CutA is a small bacterial protein associated with tolerance to divalent cations. The site considered here is mostly helical, with a nearby strand and loop segments around it. The binder was a 92-residue miniprotein.

Target sequence: MAAPLPWLVVTTVGSREQAQQLARTIVHLQLAACAQIEAIESIYRWRGEVLEGSEFRVLFKTQPARYAQIEAAIRQHHPYELPAIHALATCAADPAYAAWVTENSAGKGDHVPTGDLL

Starting binder: GEELRKRIKENAEKVLEIRKRNPQARQRAEDLLNDPNISLEDLIANALVLVRDYPELKPEAMPYVREIMRIFRIIDPDGKAAYVYYHWKQLQ

The predicted pose of the binder on its target:
């Protein structure tokens, strides 16, 4: 049975330290096989104004079945009041890579969350 | 137990079949329906997320969603599957 095409779940935080903490938490929970962190510049509207800032984007590589769980986990661990969280589906992937993502994002679906977070 | 879990699964599958009619949601639904290893909790929670993301089909899906949650509270009385209830709250 072929592994499903991976998803990329994306969120943004305000510091590298926050990005690292979120990434470690999500990967430790096996909700994503991998998290990549990149420094970004953001220009956005907030409460009627245009604001600018430096931020850090975290890109999680996961399987589609984990989406609802990873979204909830990101939301609960996220430092922002209104976090950006969304998924990008891939249209093609190397089968060995897709299998690796699936094997390493098995999740804790039956034994959901630590009491302080989910 | 097993009977209640089966009823939940049947209702979740119905919700996902409604979403397969939307081209953008079709692949998402197929990935969930065809995953032999998906947990009941992930199936439910992802079905709730699909209803949230495509609200135009909500009236057709909500009777099944309500039955799912009625039964799920019986089999998870301690609320251990917190992310399921998180997504349920978003729909209400």
């Amino acid at each position: 049975m072929a592994a499903p095409l991976p998803w990329l779940v994306v969120t943004t935080v305000g510091s590298r330290e926050q990005a690292q903490q979120l990434a470690r938490t999500i990967v430790h929970l096996q909700l994503a096989a991998c998290a990549q962190i990149e420094a970004i510049e953001s220009i956005y509207r907030w409460r009627g104004e245009v604001l600018e800032g430096s931020e850090f984007r975290v890109l999680f590589k996961t399987q589609p079945a984990r989406y609802a769980q990873i979204e909830a986990a990101i939301r609960q661990h996220h430092p922002y009041e209104l976090p950006a969280i969304h998924a990008l589906a891939t249209c093609a992937a190397d089968p060995a890579y897709a299998a690796w993502v699936t094997e390493n994002s098995a999740g804790k679906g039956d034994h959901v969350p630590t009491g302080d977070l989910l | 137990g097993e009977e209640l879990r089966k009823r939940i699964k049947e209702n979740a599958e119905k919700v996902l079949e409604i979403r397969k009619r939307n081209p953008q949601a079709r692949q998402r639904a197929e990935d969930l329906l065809n995953d032999p290893n998906i947990s009941l909790e992930d199936l439910i929670a992802n079905a709730l997320v699909l209803v949230r993301d495509y609200p135009e089909l909500k009236p057709e899906a909500m009777p099944y969603v309500r039955e799912i949650m009625r039964i799920f509270r019986i089999i998870d009385p301690d609320g251990k599957a917190a992310y399921v209830y998180y997504h349920w709250k978003q729909l209400q």

All structures and binding outcomes here were computed, and none was measured. Each variant was built on, and compared with, the best design up to that point, called the reference.

## Asp42→Glu

Asp42, in the binder's third helix, formed a salt bridge with the target's Arg66 and a hydrogen bond to Gln69. Predicted binding was essentially unaffected by the swap Asp42→Glu, so the reference stayed. Glutamate kept both interactions and rested against the target's Ala65, Arg66 and Gln69, but it also came near the negatively charged Asp110, which may have cancelled any gain.

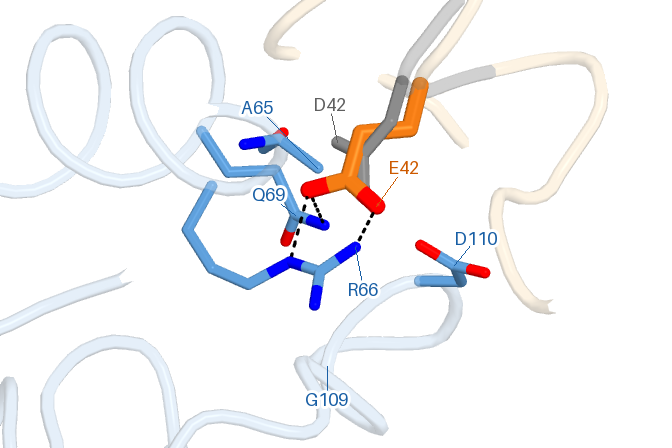
Asp42→Glu beside the target's Ala65, Arg66, Gln69 and Asp110, with the old side chain gray, the new one orange and target residues blue. Dashes in these pictures mark polar contacts in a single prediction; the text counts only contacts that most of the models share.

## Ser39→Ala

Ser39, in the binder loop before the third helix, had no lasting contact with CutA. The Ser39→Ala variant was expected to bind less avidly than the reference and was dropped. Alanine made no contact either, while the binder's Pro36 lost the target's Met1 and Asp42 lost its hydrogen bond to Gln69. Serine often caps the start of a helix, so removing it may have unsettled this region.

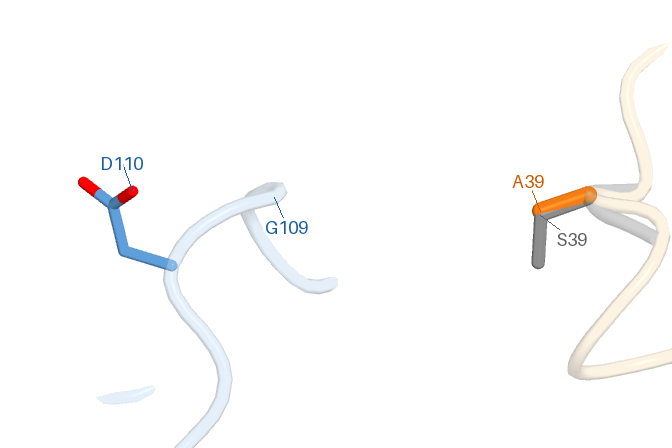
Ser39→Ala with the target's Gly109 and Asp110.

## Pro59→Glu

Pro59 sat in the binder's fourth helix, away from the target. In the model, Pro59→Glu made the binder stickier, and this variant became the reference. Glutamate did not reach CutA, and the binder's Asp31 lost touch with the target's Pro64, so contacts do not explain the gain. Glutamate may simply have suited the helix better than proline.

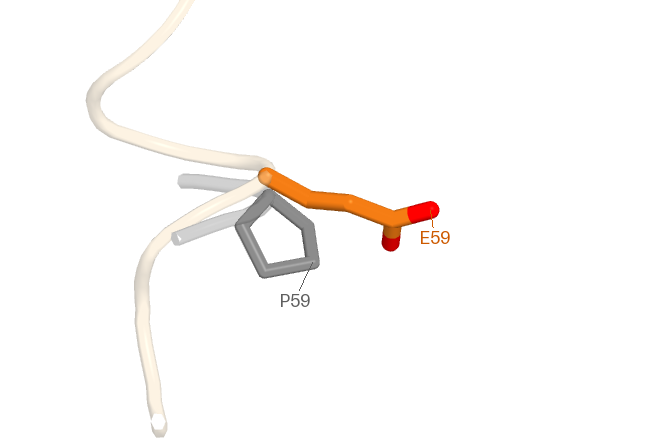
Pro59→Glu, with no target residue near enough to draw.

## Arg19→Met and Tyr83→Phe

Arg19, in the binder's first helix, had no regular target partner, while Tyr83, in the fifth, lay against the target's Gln69. The predicted interaction benefited from Arg19→Met with Tyr83→Phe, and both were carried forward. Met19 stayed off the interface and Phe83 kept the Gln69 contact. The tyrosine hydroxyl looked dispensable, but neither swap can be credited alone.

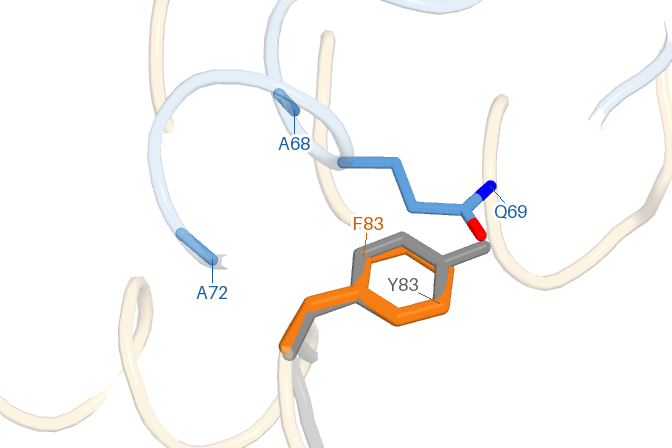
Tyr83→Phe beside the target's Ala68, Gln69 and Ala72.

## Asp42→Tyr

The binder's Asp42 still paired with the target's Arg66 and Gln69. The Asp42→Tyr variant was predicted to bind far less avidly, and the reference stood. The binder could no longer be placed reliably on CutA, so there were no new contacts to read. A large, rigid ring may not fit here.

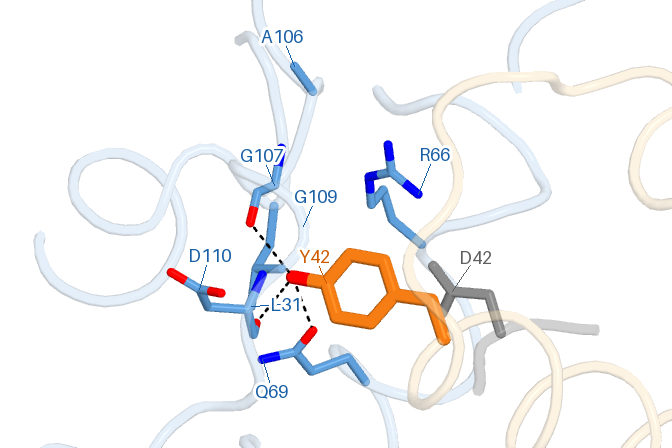
Asp42→Tyr with the target's Arg66, Gln69 and Asp110.

## Arg52→Leu

Arg52, in the binder's third helix, made a salt bridge with the target's Glu71. Arg52→Leu left the modelled binder much less sticky and was discarded. Leucine held no contact with CutA, and the binder's Asn46 stopped nestling against the target's Ala68. A short, oily side chain probably could not replace arginine's long reach and hydrogen-bonding tip.

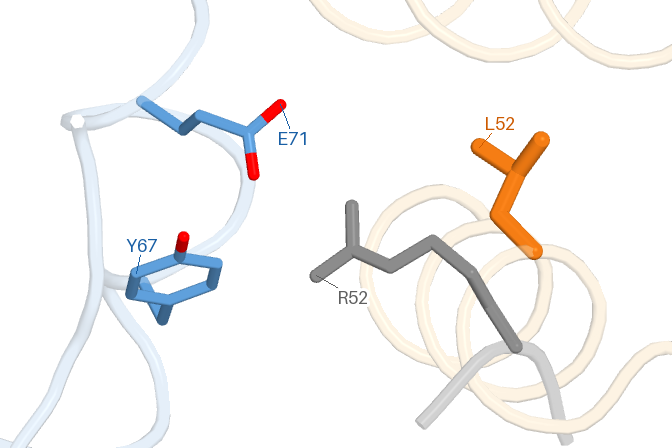
Arg52→Leu near the target's Tyr67 and Glu71.

## Asp42→Phe and Arg52→Gln

These binder residues formed salt bridges with the target's Arg66 and Glu71, respectively. The computed interaction suffered badly under Asp42→Phe with Arg52→Gln, and neither was kept. No trustworthy binding arrangement emerged. Either swap could have been responsible, since a ring at position 42 and the loss of Arg52 had each been costly before.

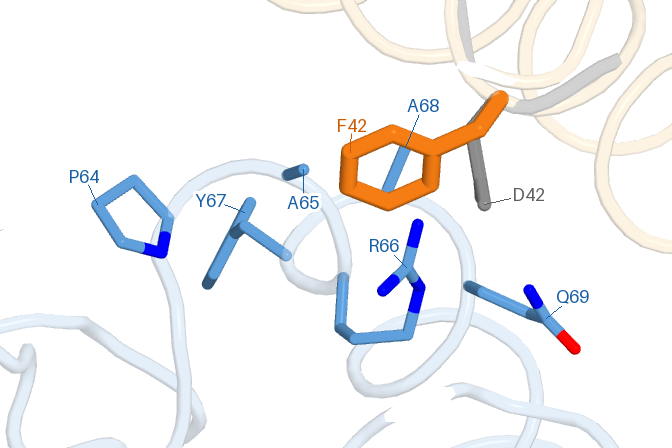
Asp42→Phe, with the variant overlaid on the earlier design's pose, near the target's Ala65, Arg66 and Gln69.

## Asn34→Met and Arg52→Lys

Asn34, in the binder's second helix, had no stable contact with CutA, whereas Arg52 paired with the target's Glu71. The variant carrying Asn34→Met and Arg52→Lys was expected to bind much more weakly, leaving the reference in place. Met34 found no partner and Lys52 kept the salt bridge, but the binder's Asn46 lost its snug fit against the target's Ala68. This variant alone could not separate the two swaps.

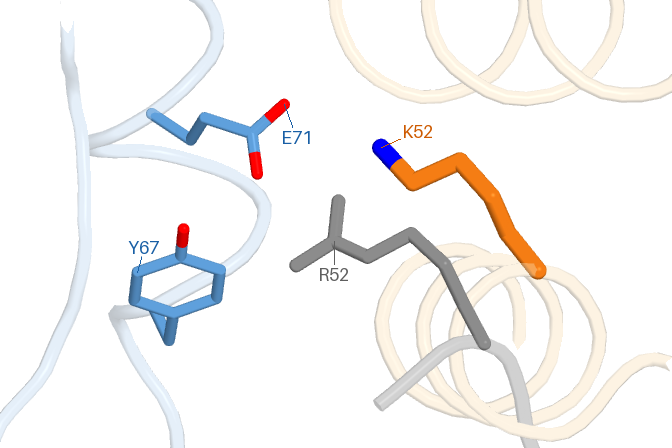
Arg52→Lys, from the double swap, beside the target's Tyr67 and Glu71.

## Tyr86→Ala

Tyr86, in the binder's fifth helix, leaned on the target's Ala72 and Arg75. Tyr86→Ala made the binder neither more nor less sticky in the prediction and was not adopted. Alanine gave up those contacts, and the binder's Arg52 now lay near the similarly charged Arg75. Despite its size, the ring apparently contributed little.

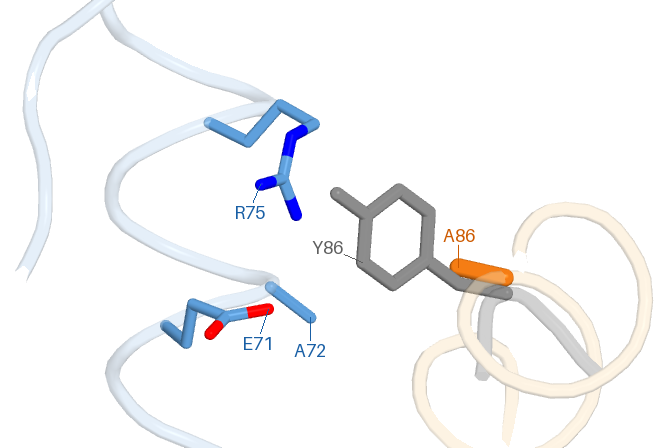
Tyr86→Ala with the target's Glu71, Ala72 and Arg75.

## Arg52→Lys

Here the binder's Arg52, partner of the target's Glu71, was the only residue changed. The predicted interaction suffered greatly with Arg52→Lys, so arginine stayed. Lysine still made the salt bridge, so the contact pattern does not explain the drop. Arginine's flat guanidinium group may offer a hydrogen-bonding geometry that lysine cannot. This swap could also account for the loss seen alongside Asn34→Met.

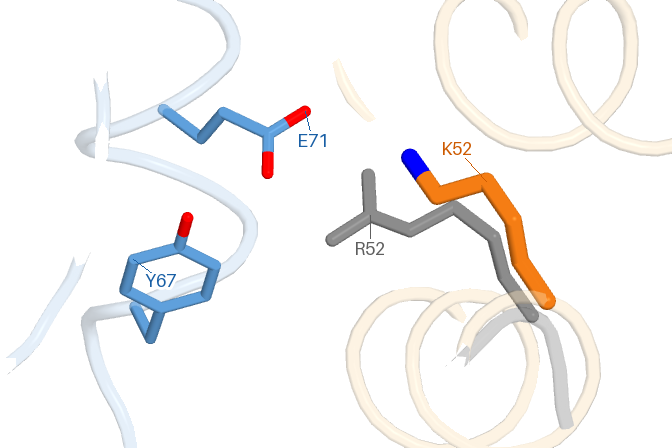
Arg52→Lys on its own beside the target's Tyr67 and Glu71.

## Asp42→Leu

The binder's Asp42 was again tied to the target's Arg66 and Gln69. The Asp42→Leu variant was expected to bind about as well as the reference, which was retained. Leucine only grazed the target's Ala65, Arg66, Gln69 and Asp110, and the binder's Asn46 eased off Ala68. The salt bridge thus seemed optional, suggesting that tyrosine's problem had been bulk or shape more than charge.

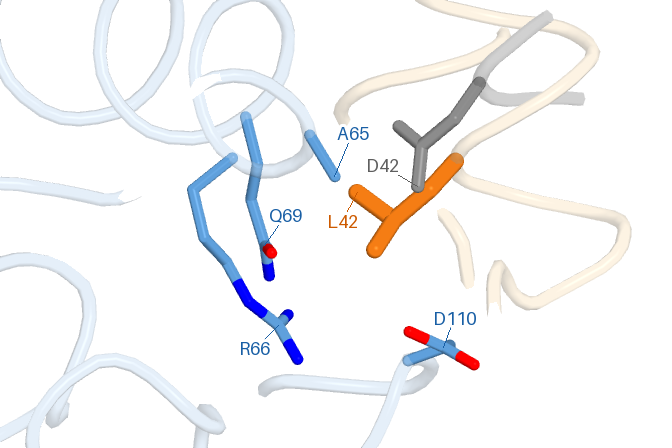
Asp42→Leu among the target's Ala65, Arg66, Gln69 and Asp110.

## Arg28→Leu and Asn46→Gln

Arg28, in the binder's second helix, lay against the target's Trp7. Asn46, in the third, hydrogen-bonded to the backbone of the target's Ala65 and Ala68 and fitted against Ala68. Together, Arg28→Leu and Asn46→Gln made the modelled binder far less sticky, and both were dropped. Its position on CutA became uncertain. Glutamine's extra carbon may have misplaced the amide, or leucine may have suited Trp7 poorly.

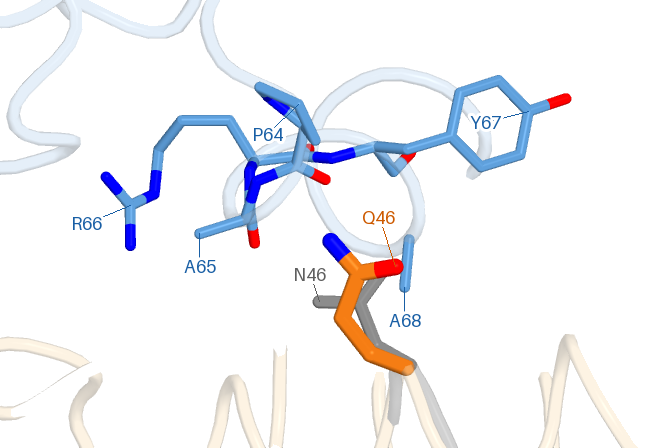
Asn46→Gln, with the variant overlaid on the earlier design's pose, near the target's Ala65 and Ala68.

## Asp31→Ile

Asp31, in the binder's second helix, had touched the target's Pro64 at the start but no longer did so consistently. The predicted interaction benefited from Asp31→Ile, and this variant became the reference. Isoleucine settled against Pro64. Proline's ring is nonpolar, so a branched hydrocarbon probably suited it better than a carboxylate that prefers water.

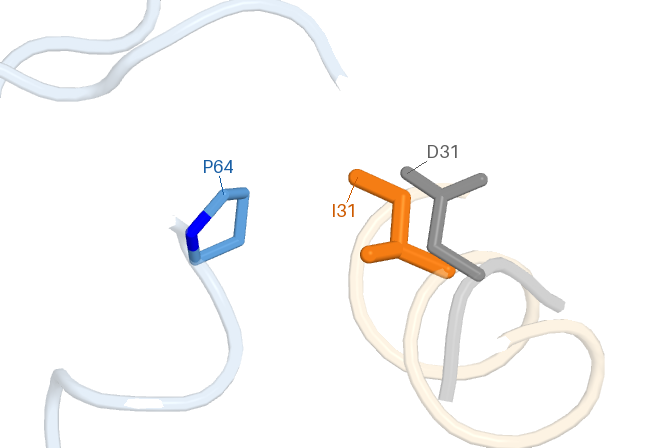
Asp31→Ile beside the target's Pro64.

## Asn46→His

The binder's Asn46 held the backbone of the target's Ala65 and Ala68 through hydrogen bonds. The Asn46→His variant was predicted to bind far less avidly and was set aside. Histidine bonded to the backbone of the target's Pro64, Ala65, Tyr67 and Ala68 and pressed against Ala65, Tyr67 and Ala68. Those added contacts do not explain the loss, though the ring may have crowded a space sized for asparagine.

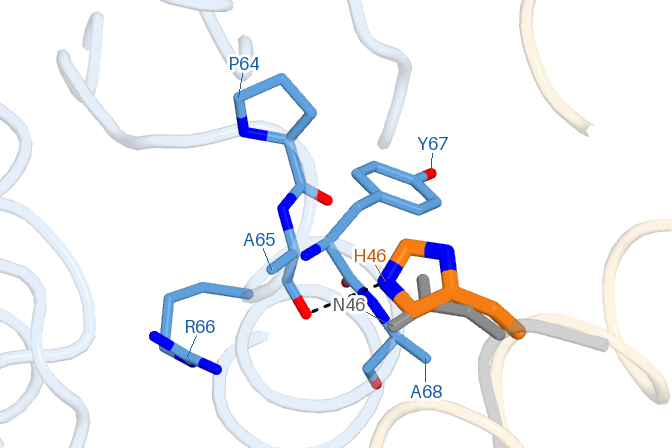
Asn46→His against the target's Pro64, Ala65, Tyr67 and Ala68.

## Asn46→Met

The starting point was again the binder's Asn46, bonded to the target backbone at Ala65 and Ala68. Asn46→Met sharply reduced the computed stickiness, so asparagine stayed. Methionine lay against the target's Ala65, Tyr67 and Ala68 but formed no backbone hydrogen bonds. Taken with histidine, this suggested that the position needs both compact size and well-placed polar atoms.

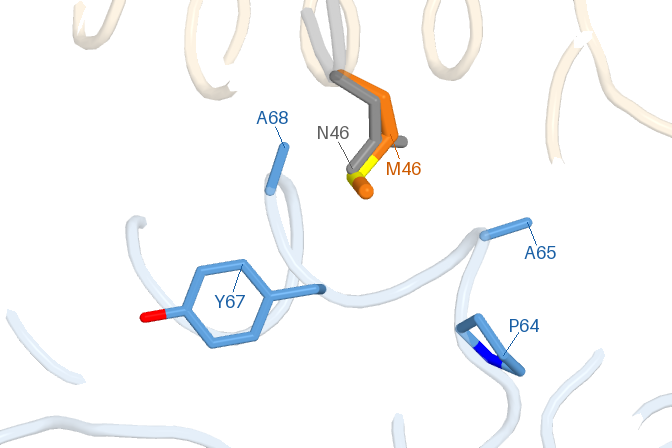
Asn46→Met against the target's Ala65, Tyr67 and Ala68.

## Leu32→Tyr and Asp35→Phe

Leu32, in the binder's second helix, brushed the target's Ala65, and Asp35, in the following loop, skimmed Gln63 and Ala65. The predicted interaction suffered heavily with Leu32→Tyr and Asp35→Phe, and neither was kept. The model gave no dependable placement of the binder. The rings may have crowded the interface or disturbed the binder's fold, but their separate effects are unknown.

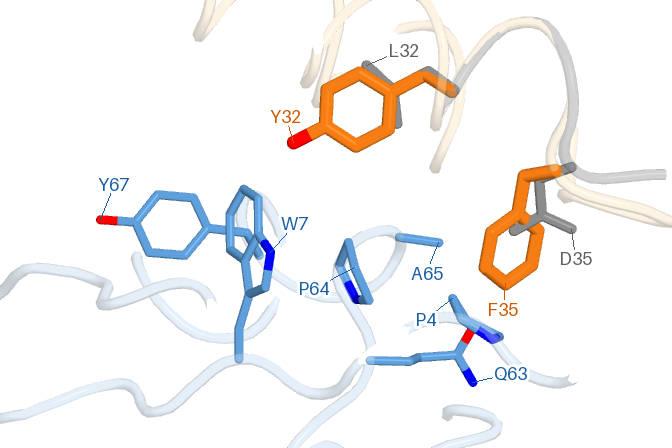
Leu32→Tyr and Asp35→Phe, with the variant overlaid on the earlier design's pose, near the target's Gln63, Pro64 and Ala65.

## Ile38→Leu and Ala82→Tyr

Ile38, in a binder loop, rested on the target's Ala65, while Ala82, in the fifth helix, met the target's Gly115 and Leu117. The variant with Ile38→Leu and Ala82→Tyr was expected to bind less avidly, and the reference held. Leu38 only grazed Ala65 and Arg66, Tyr82 lay against Ala72 and Gln76 instead of the target's tail, and the binder's Asp42 gained packing with Gln69. Either the looser fit at Ala65 or the lost tail contacts could have been to blame.

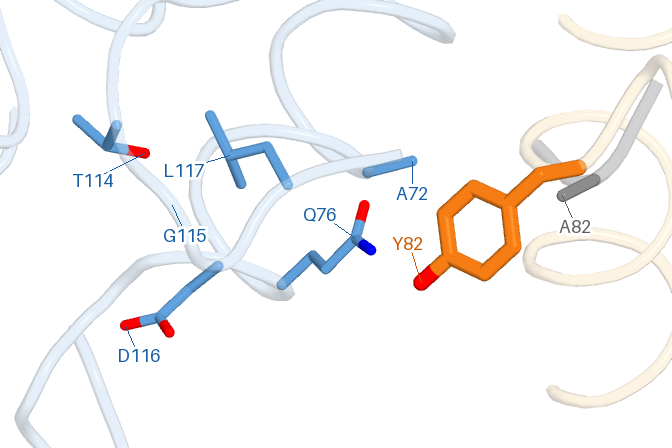
Ala82→Tyr with the target's Ala72, Gln76, Gly115 and Leu117.

## What CutA asks of a binder

The best design combined Arg19→Met, Asp31→Ile, Pro59→Glu and Tyr83→Phe. It was predicted to bind far better than the starting binder, with a confidently modelled interface.

Final binder: GEELRKRIKENAEKVLEIMKRNPQARQRAEILLNDPNISLEDLIANALVLVRDYPELKEEAMPYVREIMRIFRIIDPDGKAAFVYYHWKQLQ

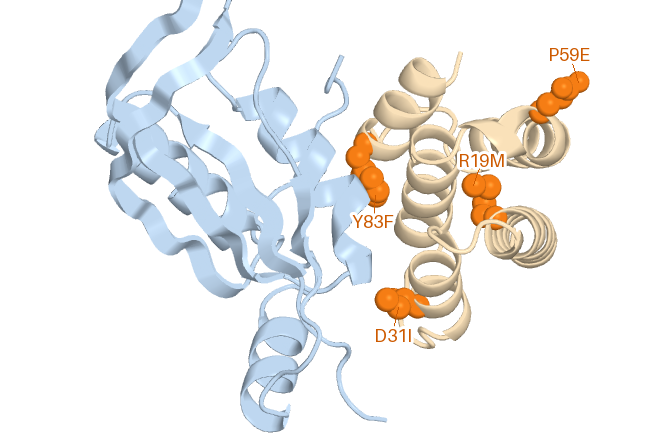
The final complex, with the target pale blue, the binder pale orange and side chains that differ from the start as orange spheres.

The predictions favored two binder residues above all: a compact asparagine at position 46 to bond with the backbone of the target's Ala65 and Ala68, and arginine specifically at 52, facing Glu71. They also favored nonpolar isoleucine at 31 against the target's Pro64 and, away from direct contact, serine at 39 and glutamate at 59. Binder position 42 accepted aspartate, glutamate or leucine, and 86 did not need its ring.

The binder's Arg28 on Trp7, Ile38 on Ala65, Val49 on Tyr67 and Ala68, Phe83 on Gln69, His87 on Ala68 and Glu71, and Ala82 and Lys89 on the target's tail completed the modelled interface, though none was changed on its own.

The predictions argued against aromatic rings at binder position 42, larger side chains at 46, replacing Arg52 even with lysine, and adding rings at 32 and 35 together. They favored a close fit to this helical site over simply making more contact with it.